Interviewer: The target is peptidyl-tRNA hydrolase from Thermoplasma acidophilum: MVKKMVIAVRKDLDMGKGKIAAQVAHAAVTCAIRSMKINRDVFNEWYDEGQRKIVVKVNDLDEIMEIKRMADSMGIVNEIVQDRGYTQVEPGTITCIGLGPDEEEKLDKITGKYKLL

The starting binder is an antibody Fv: VH: QVQLQQSGPRLVRPSQTLSLTCAISGDSITNSKYSWSWIRQSPSRGLEWLGRTDEPKYSLNYYAVSVKSRITVNPDTSRNQFTLQLNSVTPEDTALYYCARSHRGSKGGGAFAYWGQGTLVTVSS VL: QSALTQPASVSGSPGQSITISCTGTSSDIGGYNAVSWYQQHPDKAPKVLLYDVSKRPSGVSSRFSGSKSGNTASLTISGLQAEDQADYHCSSYAPDFSRVFGGGTKLTVL

Backbone model:
Amino acid sequence: MVKKMVIAVRKDLDMGKGKIAAQVAHAAVTCAIRSMKINRDVFNEWYDEGQRKIVVKVNDLDEIMEIKRMADSMGIVNEIVQDRGYTQVEPGTITCIGLGPDEEEKLDKITGKYKLL
Amino acid sequence: QVQLQQSGPRLVRPSQTLSLTCAISGDSITNSKYSWSWIRQSPSRGLEWLGRTDEPKYSLNYYAVSVKSRITVNPDTSRNQFTLQLNSVTPEDTALYYCARSHRGSKGGGAFAYWGQGTLVTVSS
Amino acid sequence: QSALTQPASVSGSPGQSITISCTGTSSDIGGYNAVSWYQQHPDKAPKVLLYDVSKRPSGVSSRFSGSKSGNTASLTISGLQAEDQADYHCSSYAPDFSRVFGGGTKLTVL
């Protein structure tokens, strides 16, 4: 079964490309670390398959929180990223959510409707 | 035009809860570009940021360490307003209280560009 | 959390330049590029003069300028005018998503 990780990034914050890249990287690292601890077999498969990552865009925090709600209900590892400082946005701002790694079919039910970044 | 209109009592007894309301007109409290703060001013401490709500629908709130154990900032999206509740007040909480809006993104740098009119609250027996 | 340190008062004559300092720590002024300055006349709410250290909002005179070096931010007022007589406050972000202000500086125009 194909494994992937999906990161959903808010578009309403007007972050520059470098900032977006750093936030996505943060989400990916945090999701990977959590999955190593609580979902090790899925993590190992994803890692060995090439660590596929997909980045999608969402309009606002409402869509981030809906993604989180759905991921929680399906038992999918997920991590919200809050910006901690030295940034284009106010410290504490939620910028993105990472999902997985998990089965592609499960993730597609949550994120398949959003466009690639 | 964005305007912040404050209301609430001007005298509060020690040990009671100070409660103030900031009503917003000309924009929505749910506008994700903005952050909504309470700030107070006294002769002894000058301006002091107390706390804010960033994402009112989700109660994403941050508070100053000095008041964190006693403060709540409560957004009310249906009435387009937010309140300050400060528990267990003492005379040291006597101050001029302001609500203020800041921009969360790069275009405002977190500066407080819009302020309410101020409410002088005296904490006394 | 430590307050930012400003001089209690400064004075100058019309036409002169003056500078108000705002000193914090590596955890606030030194750690963030989001220093703001406010002017406050008696019985009025503060008005933003500068944000992001040196940026001016629309409608603020170019006589107001700002800079930062290490843990100290500075507001400079050039061409001092009578209406510049007011209190001036600096602000920064600080740890745990908080905000801090300086103690304020009273500017007297002689």
């Amino acid at each position: 079964m194909v494994k992937k990780m999906v990161i959903a990034v808010r578009k309403d914050l007007d972050m520059g490309k470098g900032k977006i890249a750093a936030q996505v990287a943060h989400a990916a690292v945090t999701c990977a670390i959590r999955s190593m601890k609580i979902n090790r077999d899925v993590f190992n498969e994803w890692y060995d398959e090439g660590q596929r990552k997909i980045v999608v865009k969402v309009n606002d925090l409402d869509e981030i929180m809906e993604i989180k709600r759905m991921a929680d209900s399906m038992g999918i590892v997920n991590e919200i990223v809050q910006d901690r400082g030295y940034t284009q946005v106010e410290p504490g701002t939620i910028t993105c959510i990472g999902l997985g790694p998990d089965e592609e079919e499960k993730l597609d039910k949550i994120t398949g409707k959003y466009k690639l970044l | 035009q964005v305007q912040l209109q404050q209301s609430g009592p001007r005298l509060v007894r020690p040990s009671q809860t100070l409660s103030l309301t900031c009503a917003i007109s000309g924009d929505s409290i749910t506008n994700s570009k903005y952050s909504w703060s309470w700030i107070r001013q006294s002769p002894s401490r000058g301006l002091e940021w107390l706390g804010r709500t960033d994402e009112p629908k989700y109660s994403l709130n941050y508070y100053a360490v000095s008041v964190k154990s006693r403060i709540t900032v409560n957004p009310d999206t249906s009435r387009n307003q937010f309140t300050l509740q400060l528990n267990s007040v003492t005379p040291e909480d006597t101050a001029l209280y302001y609500c203020a809006r800041s921009h969360r993104g790069s275009k405002g740098g977190g500066a407080f560009a819009y302020w309410g009119q101020g409410t002088l609250v005296t904490v006394s027996s | 959390q430590s307050a930012l340190t400003q001089p209690a008062s400064v004075s100058g004559s019309p036409g002169q330049s003056i500078t108000i300092s705002c000193t914090g720590t590596s955890s606030d002024i030194g750690g963030y590029n989001a220093v703001s300055w406010y002017q406050q006349h008696p019985d009025k709410a503060p008005k933003v003069l500068l944000y992001d250290v040196s940026k001016r909002p629309s409608g603020v005179s170019s006589r107001f300028s700002g800079s930062k070096s290490g843990n100290t931010a500075s507001l400079t007022i050039s061409g001092l005018q009578a209406e510049d007589q007011a209190d001036y406050h600096c602000s920064s972000y600080a740890p745990d998503f908080s905000r801090v202000f300086g103690g304020g500086t009273k500017l007297t125009v002689l």

Where is the site?

Designer: It centres on the target's D83–I94 loop, flanked by R10, D12–D14 and a helix bearing L61, D62 and M65. Binder residues carry HC or LC for heavy or light chain, and the rest are the target's, all numbered sequentially along each chain. Every structure and outcome here is computed, not measured.

Interviewer: I only have budget for improvements. Does HC D54->N, HC R104->K and HC S106->G qualify as one?

Designer: It qualifies; predicted binding rises greatly, making this the incumbent. HC D54 puts a negative charge beside E90, whereas asparagine hydrogen-bonds to E90 and T93. HC K104 trades T93 for L13, and HC G106 keeps the backbone bond to Q88. LC R99 loses its E90 salt bridge. Relieved repulsion is a plausible reason for the gain, though no mutation is isolated.

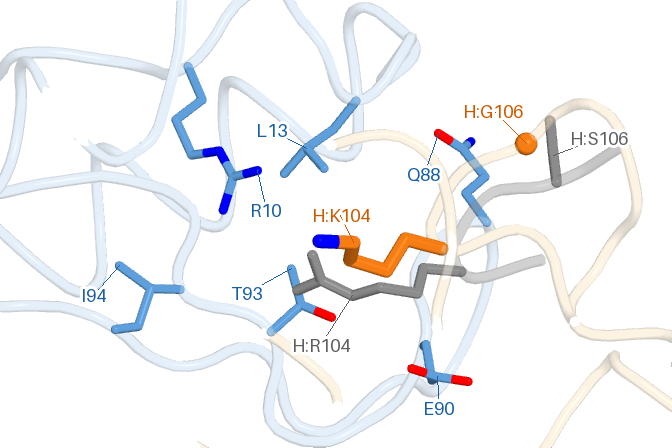
HC R104->K and HC S106->G near L13, Q88, E90 and T93, with old side chains gray, new ones orange and target residues blue. The close-ups each come from a single predicted structure, whose polar contacts are dashed; the description keeps to bonds found in a majority of the models.

Interviewer: Is HC R52->Y with LC Y32->Q harmful or helpful?

Designer: Harmful, the prediction says. HC Y52 still bonds to the P91 backbone but cannot form arginine's salt bridge with E90. LC Q32 lies against Y86 instead of G85.

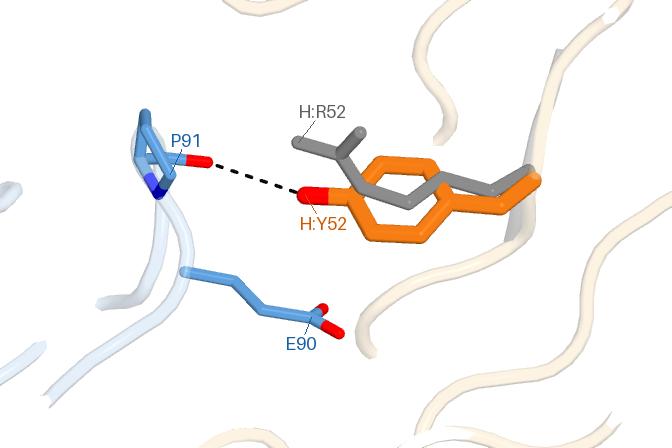
HC R52->Y beside E90 and P91.

Interviewer: What happens to affinity with HC E55->W, LC Y32->Q and LC Y93->K?

Designer: Predicted affinity falls sharply. The mutations remove a salt bridge to R10 and rings resting on G85, E90 and P91. The variant cannot be placed reliably, so its new contacts are unknown.

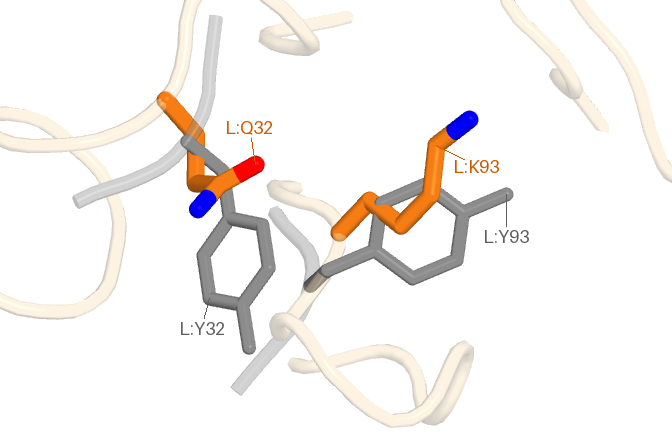
LC Y32->Q and LC Y93->K, with the old binder overlaid on the new pose and no target residue close enough to draw.

Interviewer: Is HC G105->V with LC Y93->W predicted to be the better binder?

Designer: Yes, predicted better, and it becomes the incumbent. HC G105 only grazes L13 and Q88, while valine reaches M15, K19 and V89. LC W93 keeps E90 and P91 and adds G85, Q88 and V89. The larger nonpolar surfaces probably cover the loop more fully.

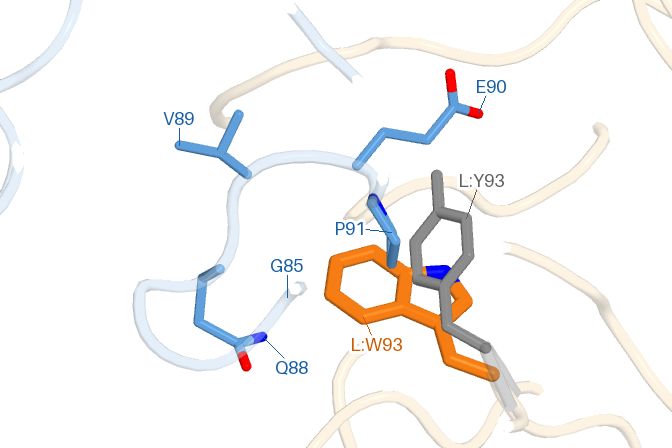
LC Y93->W against G85 and Q88–P91.

Interviewer: Can you tell me whether HC R52->H with HC V105->Y damages the interface?

Designer: Yes, predicted binding suffers badly. HC H52 offers E90 a hydrogen bond in place of a salt bridge and loses the P91 backbone. HC Y105 leaves K19 and reaches D14, G16 and Q88.

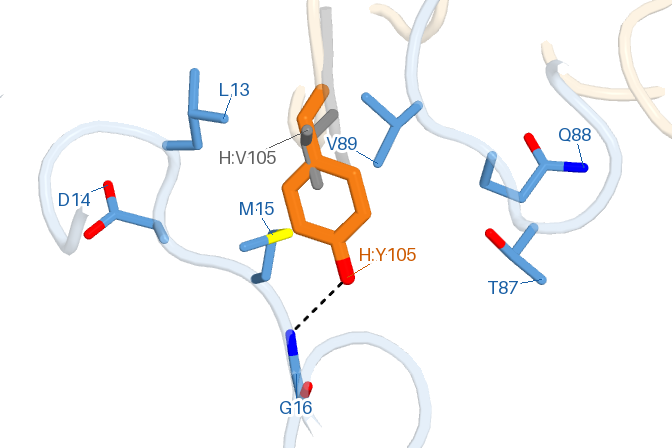
HC V105->Y among D14, M15, G16, Q88 and V89.

Interviewer: Real talk, is HC Y58->V with LC W93->M bad news?

Designer: Yes, modelled binding drops steeply, with no dependable pose. HC Y58 had covered L61 and M65 and bonded to D62, and LC W93 had covered the loop. Smaller side chains may not replace those broad rings.

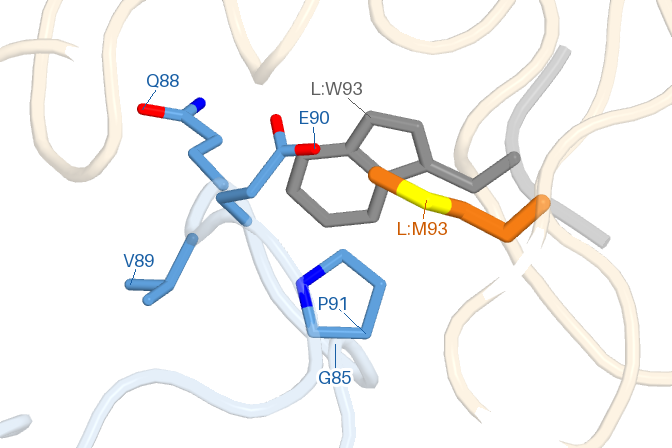
LC W93->M near G85 and Q88–P91.

Interviewer: Does HC S35->K with LC N33->L earn a place in my budget?

Designer: It doesn't; expected binding goes far down. HC S35 had hydrogen-bonded to E90, and the LC N33 backbone to Q88. Lysine may be too long for serine's spot, but the new arrangement is too uncertain to tell.

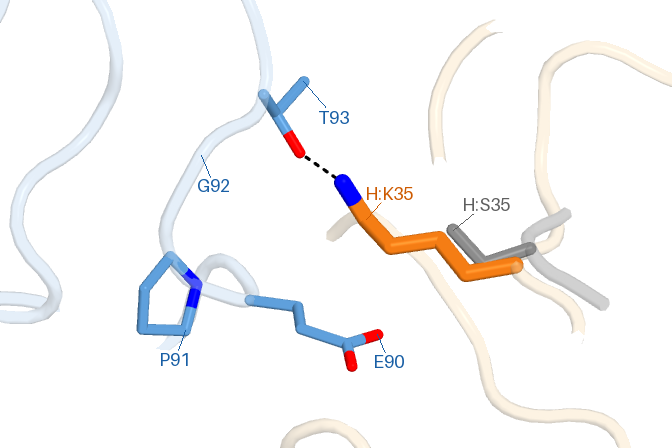
HC S35->K beside E90–T93.

Interviewer: Are HC K33->L, HC E55->L and LC N33->D harmful or helpful together?

Designer: Harmful, as modelled. HC L33 swaps a D14 salt bridge for packing on L13 and D14, while HC L55 gives up the R10 bridge and merely brushes L61. LC D33 keeps the Q88 bond. This charged patch seems to prefer charged partners.

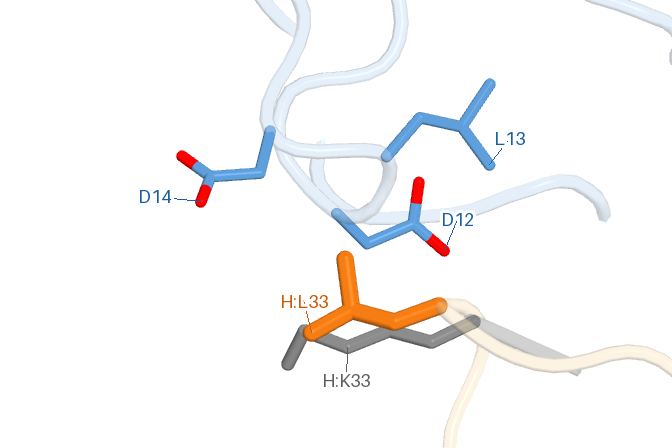
HC K33->L beside D12, L13 and D14.

Interviewer: How does affinity respond to HC R52->I, HC K104->R and LC F97->V?

Designer: Computed affinity falls a long way. HC I52 touches E90 without pairing with its charge, and LC V97 loses the ring's contact with P91 and G92. HC R104 adds packing on L13, E90 and T93, which apparently cannot compensate.

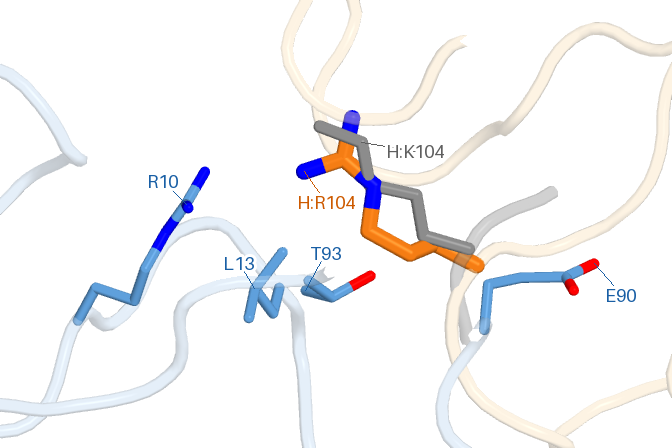
HC K104->R among R10, L13, E90 and T93.

Interviewer: Is the variant with HC N54->S, HC K57->N and LC W93->I predicted to bind better?

Designer: No, predicted far worse. It replaces the amide bonding to E90 and T93, the charge pairing with D62 and the ring covering the loop. No trustworthy pose emerges to show what the replacements do.

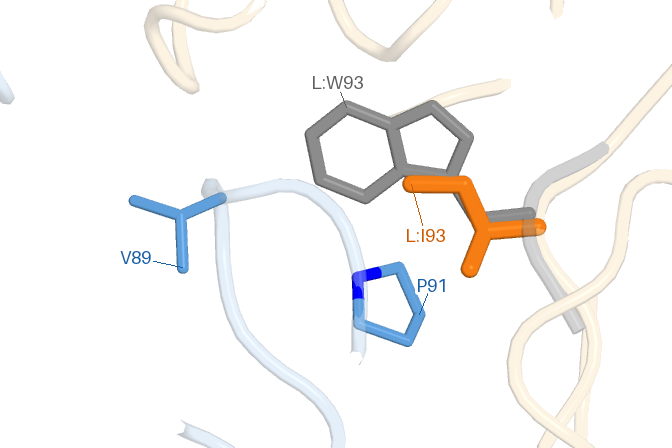
LC W93->I near V89 and P91, with the old binder overlaid on the new pose.

Interviewer: Would HC S59->N, HC H103->N and HC G109->V damage the interface?

Designer: No, predicted binding benefits slightly, so this becomes the incumbent. HC V109 rests on V89 and E90, where glycine had no lasting contact, which may explain the gain. HC 59 still makes no steady contact, and HC 103 still only skims E90. Nearby, HC V105 shifts onto L13.

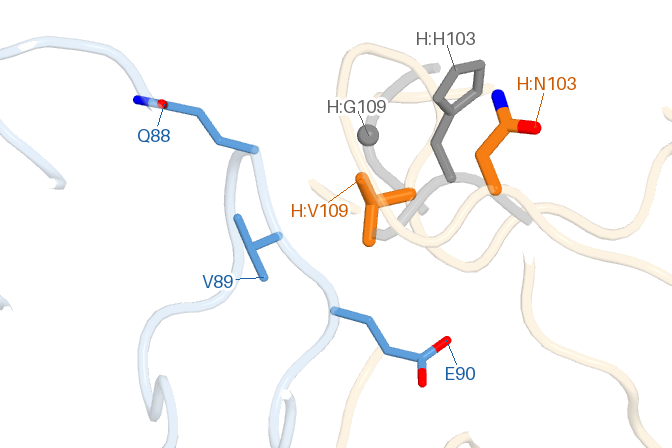
HC G109->V and HC H103->N near Q88, V89 and E90.

Interviewer: Frankly, are HC N54->M, HC Y58->H and LC P95->M bad news?

Designer: Yes, modelled binding suffers greatly. HC M54 lies against E90 and T93 without asparagine's hydrogen bonds, probably a poor trade on polar groups. HC H58 keeps the D62 bond but loses M65, and LC M95 gains only a glancing touch on Y86.

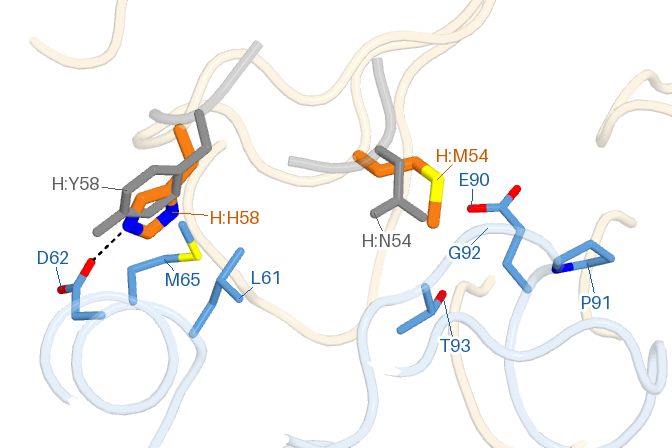
HC Y58->H and HC N54->M near L61, D62, M65, E90 and T93.

Interviewer: Do HC S32->K, HC R52->I and HC K57->R qualify for my budget?

Designer: They don't; predicted binding goes down sharply. HC K32 exchanges a D12 hydrogen bond for salt bridges with D60 and D62, and HC R57 still pairs with D62. But HC I52 hardly reaches E90, and the bridges to R10 and D14 disappear.

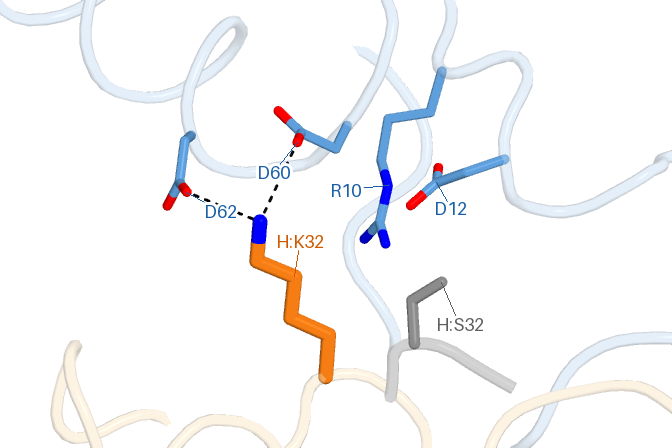
HC S32->K among R10, D12, D60 and D62.

Interviewer: Is combining HC V105->L, HC V109->L and LC W93->F harmful or helpful?

Designer: Harmful, by prediction. HC L105 adds V89 to L13, HC L109 slides from E90 toward Q88, and LC F93 retains E90 and P91. Bonds to D12 and D14 vanish elsewhere, so the longer leucines may displace the binder.

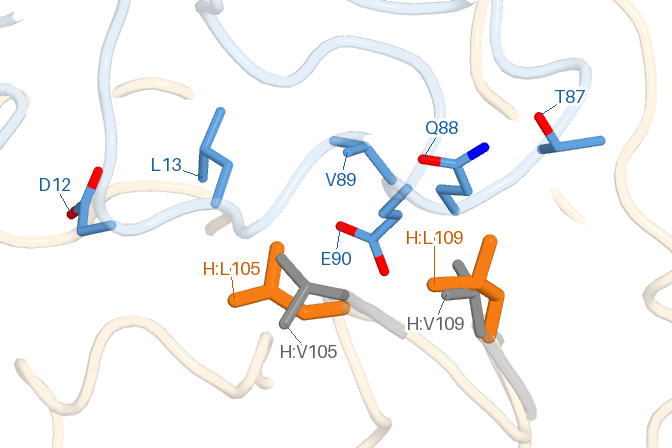
HC V109->L and HC V105->L near L13, Q88, V89 and E90.

Interviewer: What happens to affinity with HC S32->R, HC E55->Y and LC W93->V?

Designer: Expected affinity plunges. The old residues supplied a D12 hydrogen bond, the R10 salt bridge and a ring over E90 and P91. Where their replacements settle is unresolved.

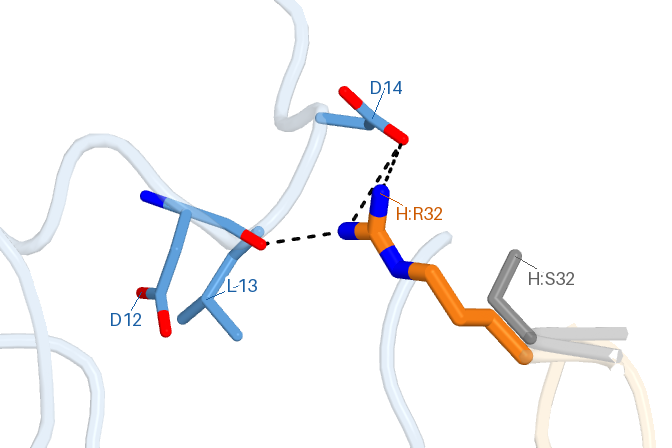
HC S32->R near D12–D14, with the old binder overlaid on the new pose.

Interviewer: Are HC S35->G, HC V105->Y and LC W93->Y predicted to make a better binder?

Designer: No, predicted much worse. HC G35 lacks the hydroxyl that bonded to E90, and links to D12, D14 and T93 go too. That seems to outweigh HC Y105 adding V89 and LC Y93 hydrogen-bonding to E90.

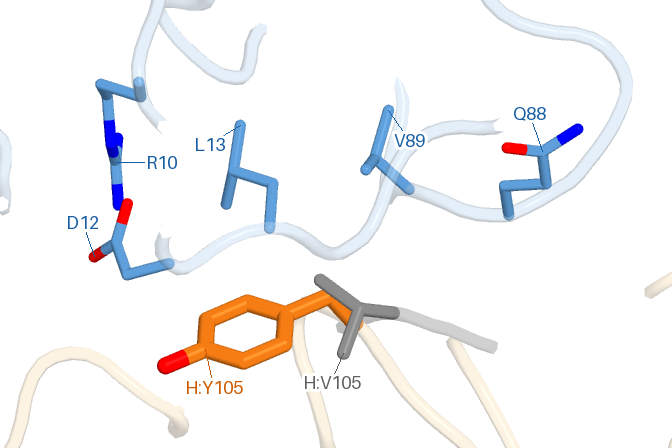
HC V105->Y near L13, Q88 and V89.

Interviewer: Can you say whether HC V105->S with LC W93->F damages the interface?

Designer: No, predicted binding roughly holds, and the incumbent stays. HC S105 keeps touching L13 and bonds to its backbone, while LC F93 covers E90 and P91 as tryptophan does.

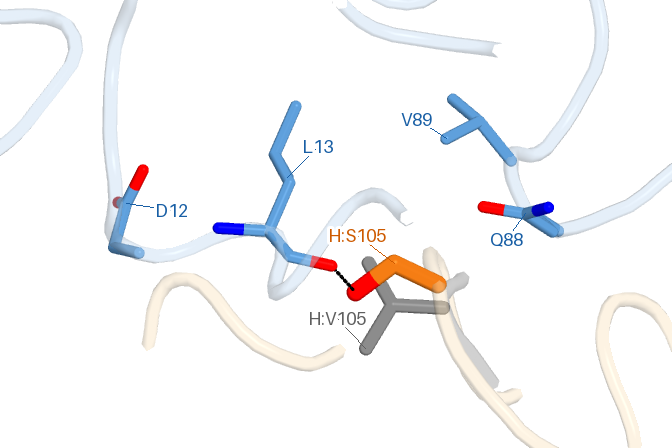
HC V105->S near D12, L13, Q88 and V89.

Interviewer: Straight answer, are HC S35->R, HC R52->K and LC Y32->I bad news?

Designer: Yes, computed binding suffers heavily, although HC R35 and HC K52 both form salt bridges with E90. Lysine loses arginine's bond to P91, HC N54 lets go of E90, and LC I32 moves from G85 to Y86. Crowding around E90 may be responsible.

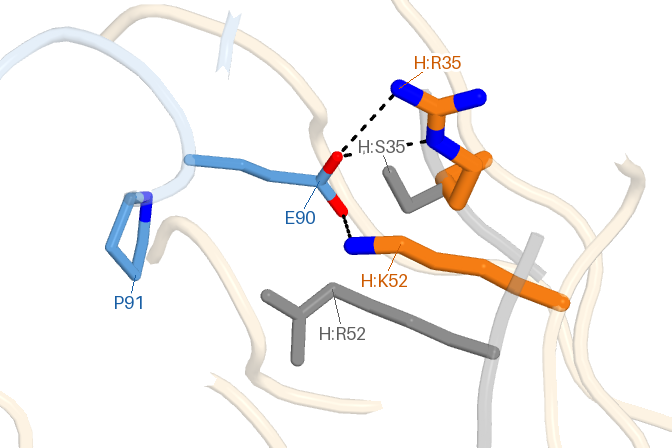
HC R52->K and HC S35->R beside E90 and P91.

Interviewer: Which design comes out best?

Designer: The one carrying HC D54->N, HC S59->N, HC H103->N, HC R104->K, HC G105->V, HC S106->G, HC G109->V and LC Y93->W, predicted to bind far better than the start: VH: QVQLQQSGPRLVRPSQTLSLTCAISGDSITNSKYSWSWIRQSPSRGLEWLGRTNEPKYNLNYYAVSVKSRITVNPDTSRNQFTLQLNSVTPEDTALYYCARSNKVGKGVGAFAYWGQGTLVTVSS VL: QSALTQPASVSGSPGQSITISCTGTSSDIGGYNAVSWYQQHPDKAPKVLLYDVSKRPSGVSSRFSGSKSGNTASLTISGLQAEDQADYHCSSWAPDFSRVFGGGTKLTVL

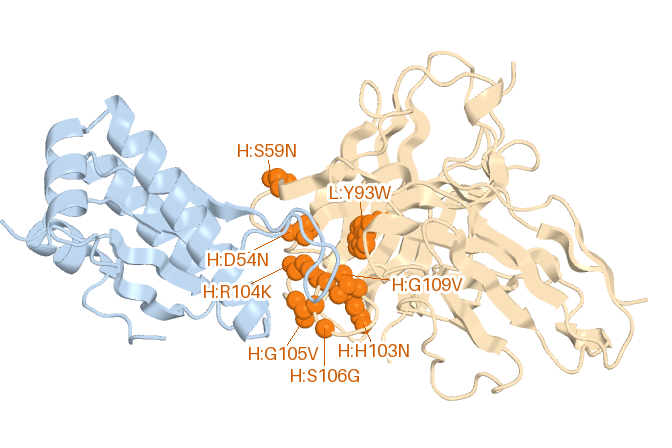
The final complex, with the target pale blue, the binder pale orange and the mutated side chains as orange spheres.

Interviewer: So what does this target want?

Designer: The mutations come in groups, so individual roles are inferred. The predictions favor surrounding E90 with a small hydroxyl at HC 35, a neutral amide at HC 54 and arginine at HC 52, the only residue tried there that both pairs with E90 and bonds to P91.

Over the loop, they favor aromatic rings at LC 93 and LC 97, with compact side chains at HC 105 and HC 109. On the flanks, they favor HC Y58 against the helix and complementary charges: HC K33 for D14, HC E55 for R10 and HC K57 for D62. They disfavor stripping those charges, losing the ring at LC 93, or putting a long basic residue at HC 35.